Biochemist: The nanobody covers a stretch of strands and loops, plus the neighbouring helices, on a DNA-binding PadR family transcriptional regulator from Bacteroidota.

The target is: MEPNKIIRGSLSTVILQLLQQNGRMYGYEMTKAVKDGSKGKMQITEAALYPALHKLEEAGLLDTDSELVDGRMRKYYKLNRRGKKESALQLSALQESIASLQKIMKYKLKHG

The starting nanobody, numbered sequentially rather than by an antibody scheme, is: EVQLVESGGGLVQPGGSLRLSCAASGFTFSSYHMSWVRQAPGKGLEWIGRIWTGGSTDYNPSLKSLVTISRDNSKNTLYLQMNSLRAEDTATYYCAREGTLISPDDFLLDIWGQGTTVTVSS

Backbone model:
Amino acid sequence: MEPNKIIRGSLSTVILQLLQQNGRMYGYEMTKAVKDGSKGKMQITEAALYPALHKLEEAGLLDTDSELVDGRMRKYYKLNRRGKKESALQLSALQESIASLQKIMKYKLKHG
Amino acid sequence: EVQLVESGGGLVQPGGSLRLSCAASGFTFSSYHMSWVRQAPGKGLEWIGRIWTGGSTDYNPSLKSLVTISRDNSKNTLYLQMNSLRAEDTATYYCAREGTLISPDDFLLDIWGQGTTVTVSS
């Protein structure tokens, strides 16, 4: 599986964790954080990011605000209280899945 | 000369409705996405929403139930309909032209009107 397909499968968790770790962010900062944190090996497209943000907002996990600086409008996202709880739950589930996959890939059959 | 001129502001009682207009001139209005922004006394700017060239709208979630943005390209006019107004809706309301679109949530407002003031008194 290509790295970008793996991150799309976990995109909700990645977004929630970025917001948990960094607080208030706008979309470009999220794409930059994934690219920089993976040293260019993984990227989130805008086409994938914004529907995922919209879903999280509709689920009641995010608060948003808007900021106007030098004529530029930016919408920022942050976790609300429910979002912080969901972030912890999703991170634990992802970590458990990764650990399980690592065990599966190391599994050896006994000579029989 | 590129201009945006808002009108329709004034004093309104709580629970009332008001429609603001924004007359555009000096550019091809139908080719630009447009936004409404407001600023309450002593507060920062608050984006209300936008209308795309095709007529689709996006709204600030906190204001979505209170406002409707529309445009009439044949009259070069942008509208903001506000309903069920509250004291906290007292603000100067600006229309603005979107210049460079960077992303759905990050865009430049390059031309602004001078604003029209709405006062909601209890």

How do they meet?

Structural biologist: Mostly through CDR3. Binder residues D105, F107 and L109 form backbone hydrogen bonds with target K75, M73 and G71, while framework L45 and W47 rest against target L68 and M73. Every structure and effect here comes from comparing computed models, with nothing measured.

Biochemist: How does I102→D + F107→L + L108→H bind compared with the starting sequence?

Structural biologist: Far more weakly, by prediction. Originally, binder F107 lies against target M73, L108 covers target G71 and R72, and I102 only grazes the surface. The variant has no reliable placement. Losing nonpolar packing may be responsible, but the substitutions cannot be separated.

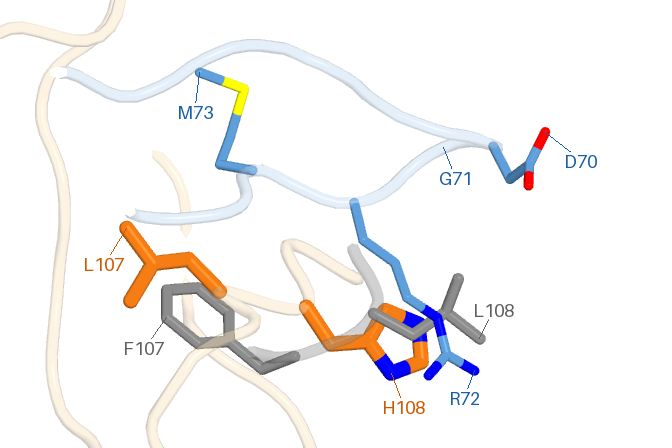
F107→L + L108→H near target G71, R72 and M73, with old side chains gray, new ones orange and target residues blue. Throughout, dashed lines are the polar contacts of just the one model drawn; the text follows the consensus of the predictions, so the two can differ.

Biochemist: Would it bind better or worse after D105→Y + D106→G?

Structural biologist: Much worse, the prediction says. Binder D105 fits among target Y50, K75 and Y77, and D106 forms salt bridges with target R72 and R74. No convincing complex emerges, plausibly because both acids facing this basic strand are gone.

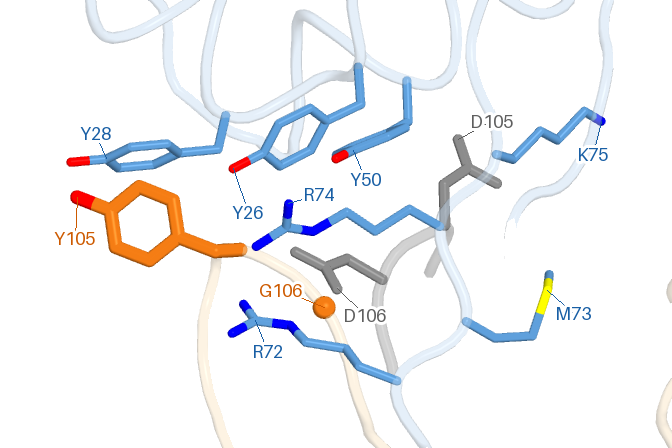
D105→Y + D106→G laid onto the parent's pose, beside target Y50, R72, R74 and K75.

Biochemist: Is I102→G + S103→P + F107→W an improvement?

Structural biologist: No, it's a large predicted step backward. Proline lacks the hydroxyl that lets binder S103 hydrogen-bond to target Y50, and tryptophan needs more room beside target M73. Either might matter, but the pose is too uncertain to tell.

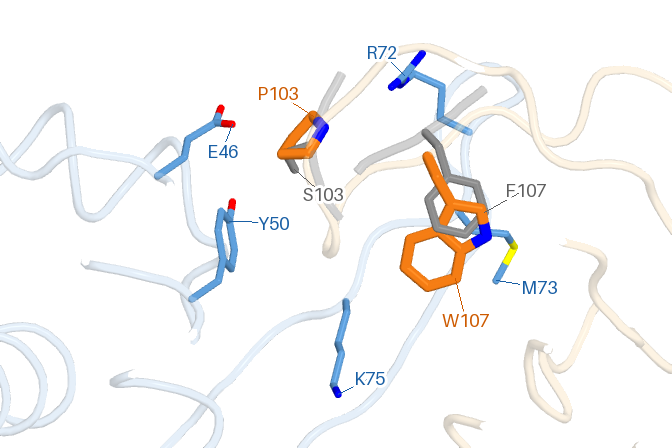
S103→P + F107→W with target E46, Y50 and M73.

Biochemist: How does S103→R alone compare?

Structural biologist: It is predicted to bind more tightly, and becomes the parent sequence. Arginine gives up serine's hydrogen bond to target Y50, but lies along target Y28, E46 and Y50 and forms a salt bridge with E46. That reach and charge pairing apparently outweigh having the target's positive R72 nearby.

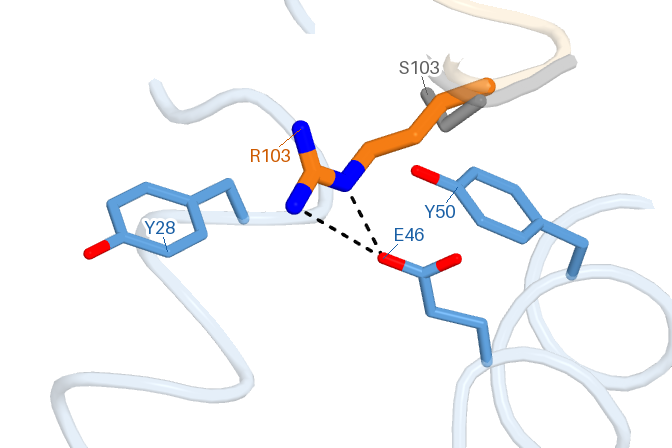
S103→R among target Y28, E46 and Y50.

Biochemist: Better or worse after G54→A?

Structural biologist: Neither, binding is expected to be similar. This CDR2 position makes no lasting target contact with or without the added methyl group. The parent sequence keeps glycine.

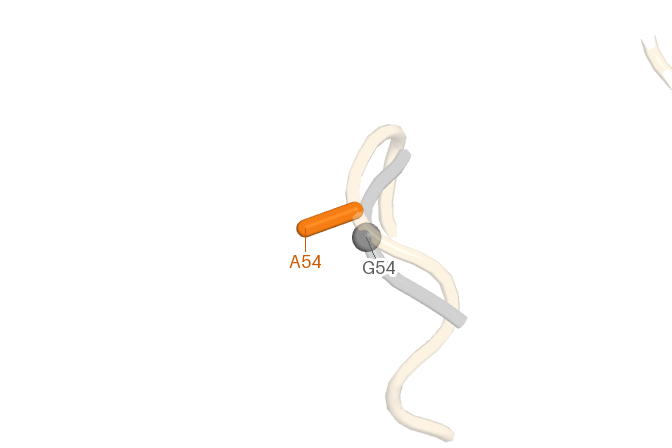
G54→A, with no target residue close enough to draw.

Biochemist: Does R103→E + F107→P + L108→Y improve on the parent sequence?

Structural biologist: No, predicted binding is far worse, with no dependable pose. Glutamate would face target E46 with a like charge, and proline lacks the backbone NH that could pair with target M73. Both are plausible costs, and they obscure any effect of tyrosine at 108.

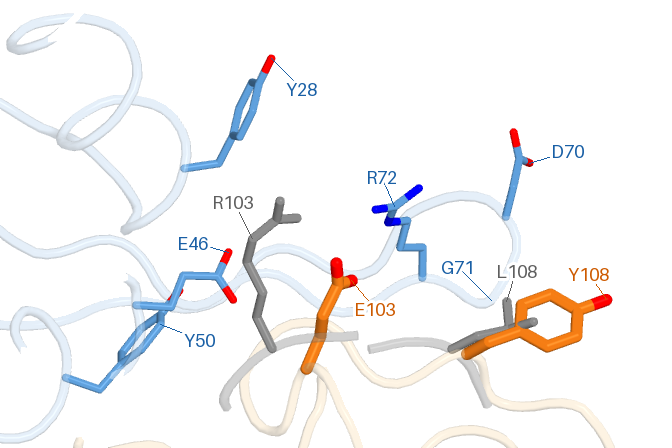
R103→E + L108→Y laid onto the parent's pose, near target E46, G71 and R72.

Biochemist: Describe how the D105→T design binds.

Structural biologist: Far more weakly in the model. In the parent sequence, D105 hydrogen-bonds to target Y50 and the backbone of target G27. Threonine is neutral and branches close to the backbone, so it probably cannot reproduce those bonds. This substitution alone leaves the nanobody without a credible placement.

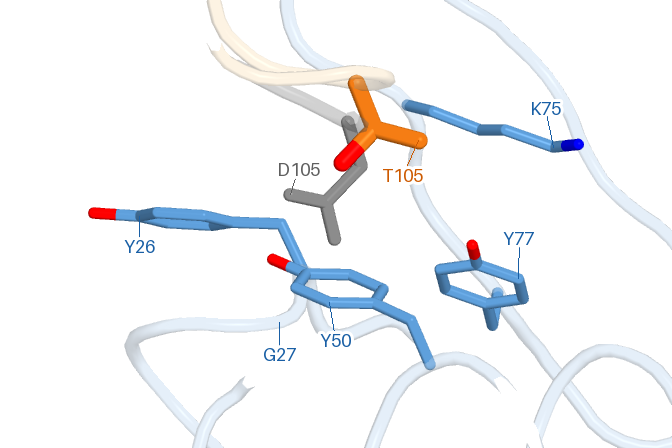
D105→T beside target G27, Y50, K75 and Y77.

Biochemist: Would P104→Q + D105→E + D106→E help or hurt?

Structural biologist: It hurts predicted binding badly. Binder Q104 still touches target Y50 and adds a backbone hydrogen bond to it. E105 gains a bond to target Y77 but loses those to G27 and Y50, while E106 bridges to target R74 and no longer R72. The salt bridge from binder D58 to target K75 also disappears. Both acids keep their charge, which suggests that length matters too.

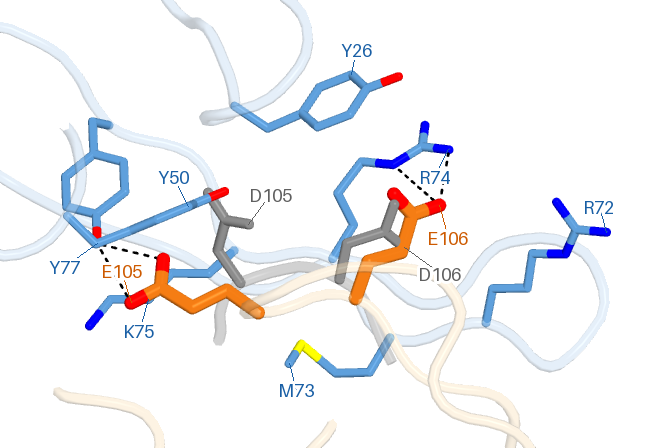
D105→E + D106→E with target Y50, R72, R74 and Y77.

Biochemist: Is L101→G + I102→G + F107→Y an improvement?

Structural biologist: Yes, a predicted improvement, and all three carry forward. Binder Y107 keeps phenylalanine's backbone bond and packing with target M73, which binder L109 now touches too. Neither glycine makes a stable contact. They may let the loop settle more comfortably, though the contacts don't establish that.

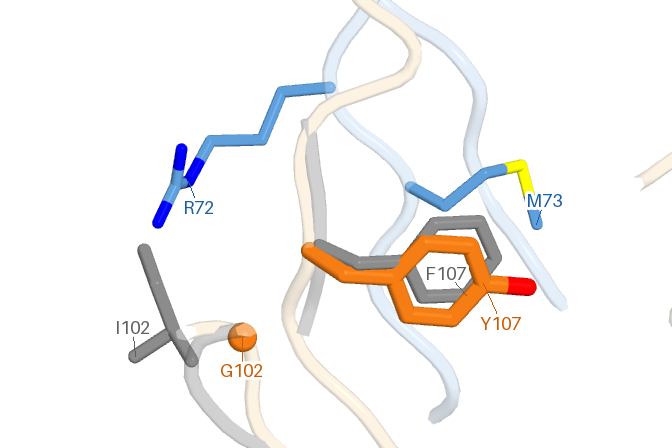
I102→G + F107→Y with target R72 and M73.

Biochemist: How does D105→R + D106→E compare with this parent sequence?

Structural biologist: Its modelled binding is much weaker, without a trustworthy pose. Arginine puts a long, positive side chain where aspartate accepts hydrogen bonds, next to target K75. Lengthening binder D106 may also disturb its pairing with target R72 and R74.

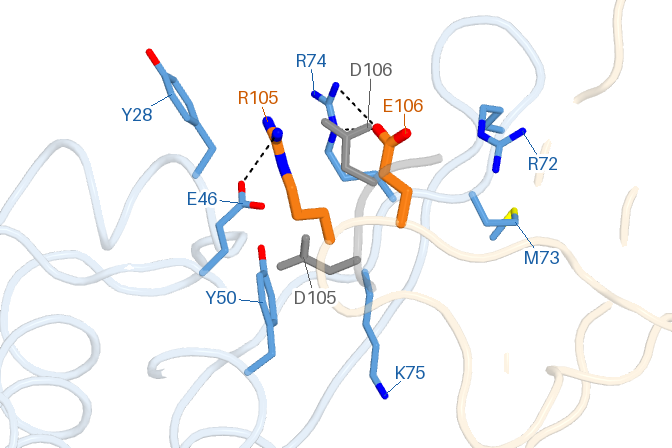
D105→R + D106→E near target Y50, R72, R74 and K75.

Biochemist: Would binding be better or worse after Y107→F + L109→I?

Structural biologist: Neither, it is predicted to be similar. The backbone bonds to target M73 and G71 survive, though binder 109 loses its touch on M73, and binder W47 its touch on target S66. Those contacts seem dispensable. The parent sequence stays.

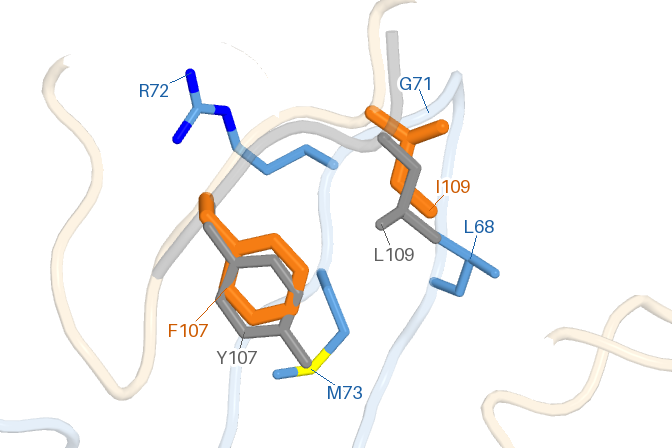
Y107→F + L109→I beside target L68, G71 and M73.

Biochemist: Is W52→K + R103→S + Y107→F an advance?

Structural biologist: No, the model makes it a step backward. Serine only brushes target E46 and Y50, and the lost salt bridge is the likeliest cost. Binder 52 makes no steady contact either way and F107 still holds target M73, but packing by binder W47 on target S66 and by L109 on M73 also goes.

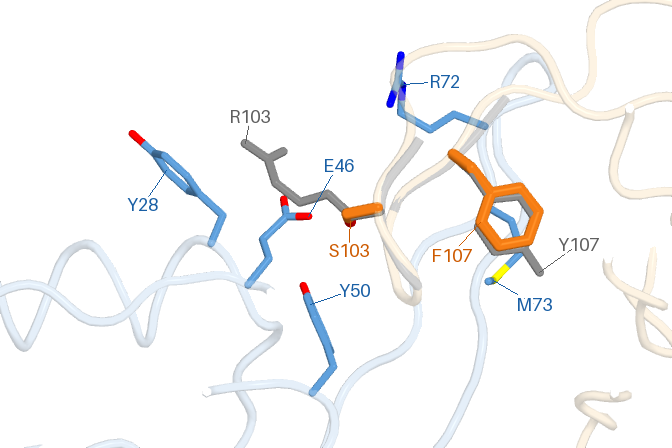
R103→S + Y107→F with target E46, Y50 and M73.

Biochemist: How does Y107→F bind by itself?

Structural biologist: About as the parent sequence does, by prediction, so tyrosine stays. Either ring rests on target M73 with the backbone bond intact, although binder L109 loses its M73 contact. The hydroxyl appears to add little, which points to the glycine pair as the source of the earlier gain.

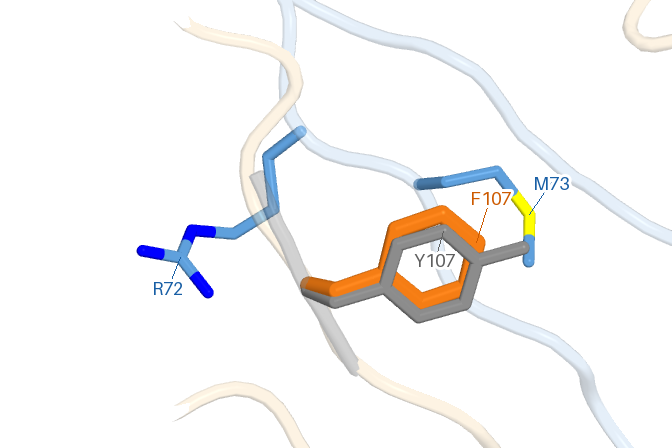
Y107→F beside target R72 and M73.

Biochemist: Better or worse after W52→D + G99→K?

Structural biologist: Better in the prediction, and both join the parent sequence. Neither CDR2 position 52 nor CDR3 position 99 consistently touches the target, before or after, and binder L109 loses its packing against target M73. The contacts don't explain this gain.

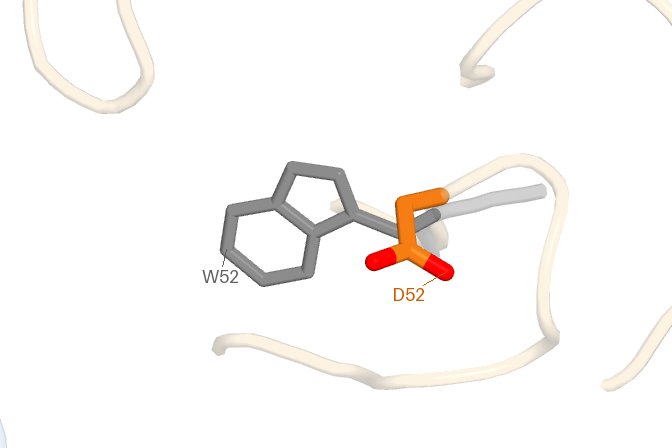
W52→D, with no target residue near enough to show.

Biochemist: Is T53→P + G101→L + R103→P an improvement?

Structural biologist: No, predicted binding falls. Proline at 103 touches target Y50 but gives up arginine's packing against target Y28 and its salt bridge with E46. Binder 53 and 101 remain without steady contacts, though they could alter loop shape.

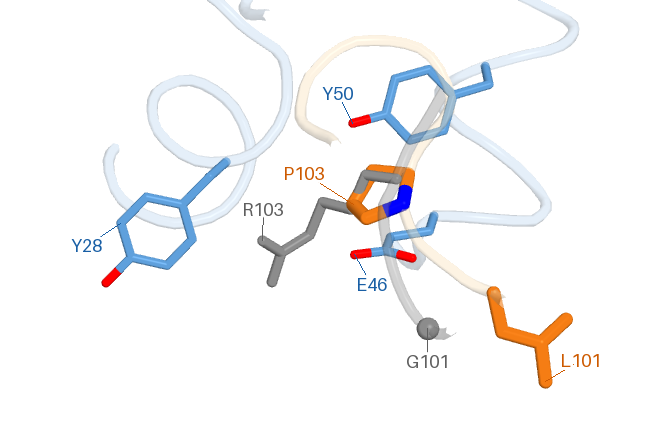
G101→L + R103→P with target Y28, E46 and Y50.

Biochemist: Describe the binding of D105→I.

Structural biologist: It is computed to be far weaker, with no reliable arrangement of the complex. Isoleucine's side chain cannot accept hydrogen bonds from target G27 or Y50. Despite the surrounding tyrosines, hydrophobic bulk seems a poor replacement for the carboxylate.

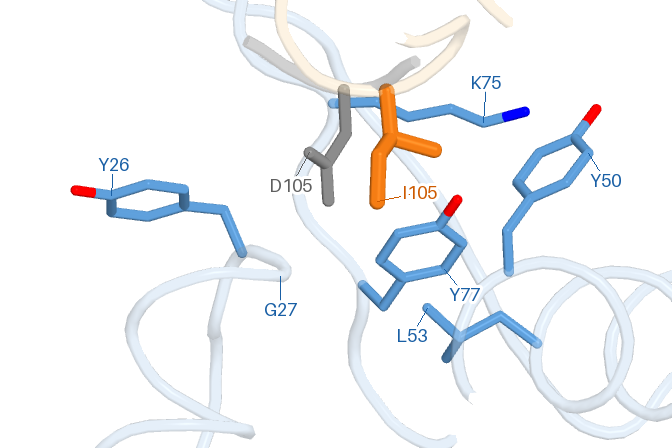
D105→I among target G27, Y50, K75 and Y77.

Biochemist: Would R103→Q + D106→K bind better or worse?

Structural biologist: Much worse, according to the model. Binder Q103 hydrogen-bonds to target E46 in place of the salt bridge. K106 loses aspartate's bridges to target R72 and R74 and sets a positive charge beside R74. That repulsion probably compounds the weaker pairing at 103.

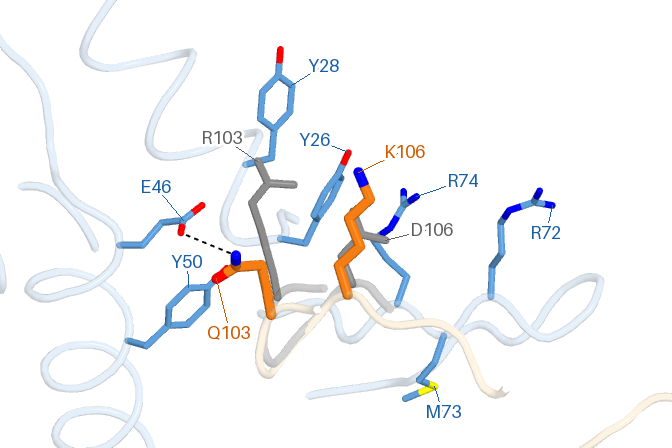
R103→Q + D106→K with target E46, R72 and R74.

Biochemist: Does R103→F + D105→Y improve things?

Structural biologist: No, it's a large predicted setback. Binder F103 lies against target Y28 and E46 without a salt bridge. Y105 keeps the backbone bond to target K75 but loses the bonds to G27 and Y50, and binder D58 loses its bridge to K75. New contacts from binder P104 and D106 apparently cannot compensate.

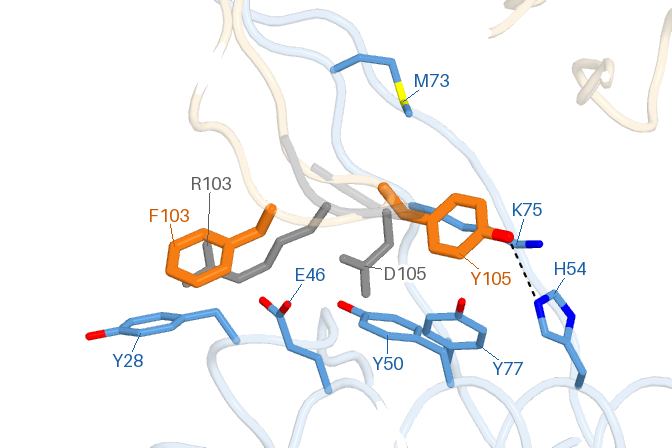
R103→F + D105→Y near target Y28, E46, Y50 and K75.

Biochemist: How does H33→Y + G101→L + R103→S compare?

Structural biologist: It is expected to bind more weakly than the parent sequence. Serine hydrogen-bonds to target E46, but the salt bridge and packing against target Y28 are gone. Binder 33 and 101 make no persistent contact, although losing the glycine could contribute.

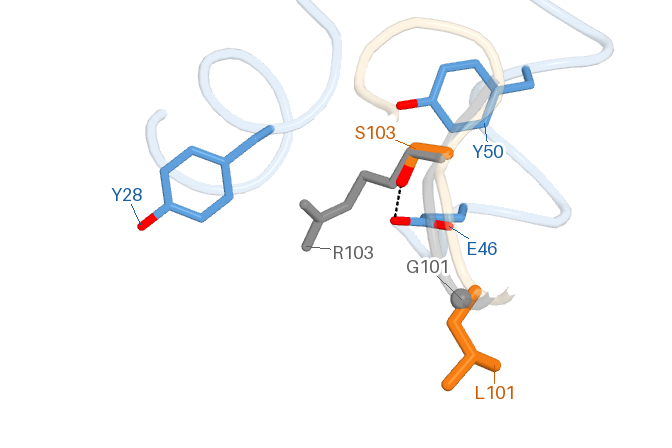
G101→L + R103→S with target Y28, E46 and Y50.

Biochemist: Which design comes out best overall?

Structural biologist: The one carrying W52→D + G99→K + L101→G + I102→G + S103→R + F107→Y. It has a confidently modelled interface and is predicted to bind far better than the start.

Its sequence is: EVQLVESGGGLVQPGGSLRLSCAASGFTFSSYHMSWVRQAPGKGLEWIGRIDTGGSTDYNPSLKSLVTISRDNSKNTLYLQMNSLRAEDTATYYCAREKTGGRPDDYLLDIWGQGTTVTVSS

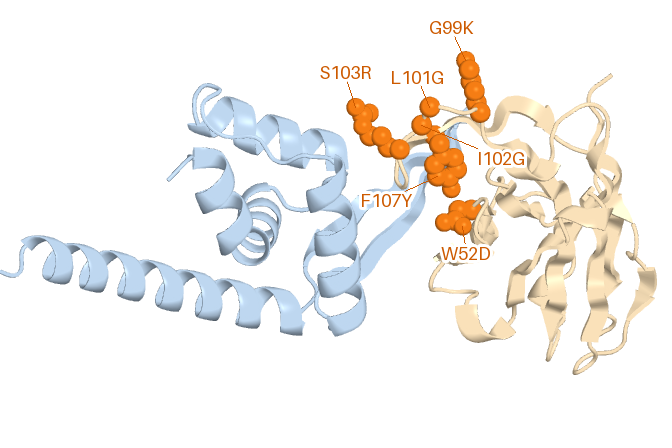
The whole final complex, with the target pale blue, the binder pale orange and side chains that differ from the start as orange spheres.

Biochemist: So what does this target want from a binder?

Structural biologist: The predictions favor a CDR3 whose backbone pairs with target G71, M73 and K75, while framework V37, L45 and W47 cover target L68 and M73. They favor arginine at binder 103 to reach target E46, aspartate at 105 to bond with target G27 and Y50, and aspartate at 106 to bridge target R72 and R74, though 106 is never changed alone. Phenylalanine or tyrosine suits 107, and leucine or isoleucine suits 109. Binder G101 with G102, and D52 with K99, seem to help indirectly.

They disfavor every design that replaces D105, even with glutamate, and every one that gives up R103. On less direct evidence, they also argue against a longer or positive side chain at 106, and against proline where the backbones pair.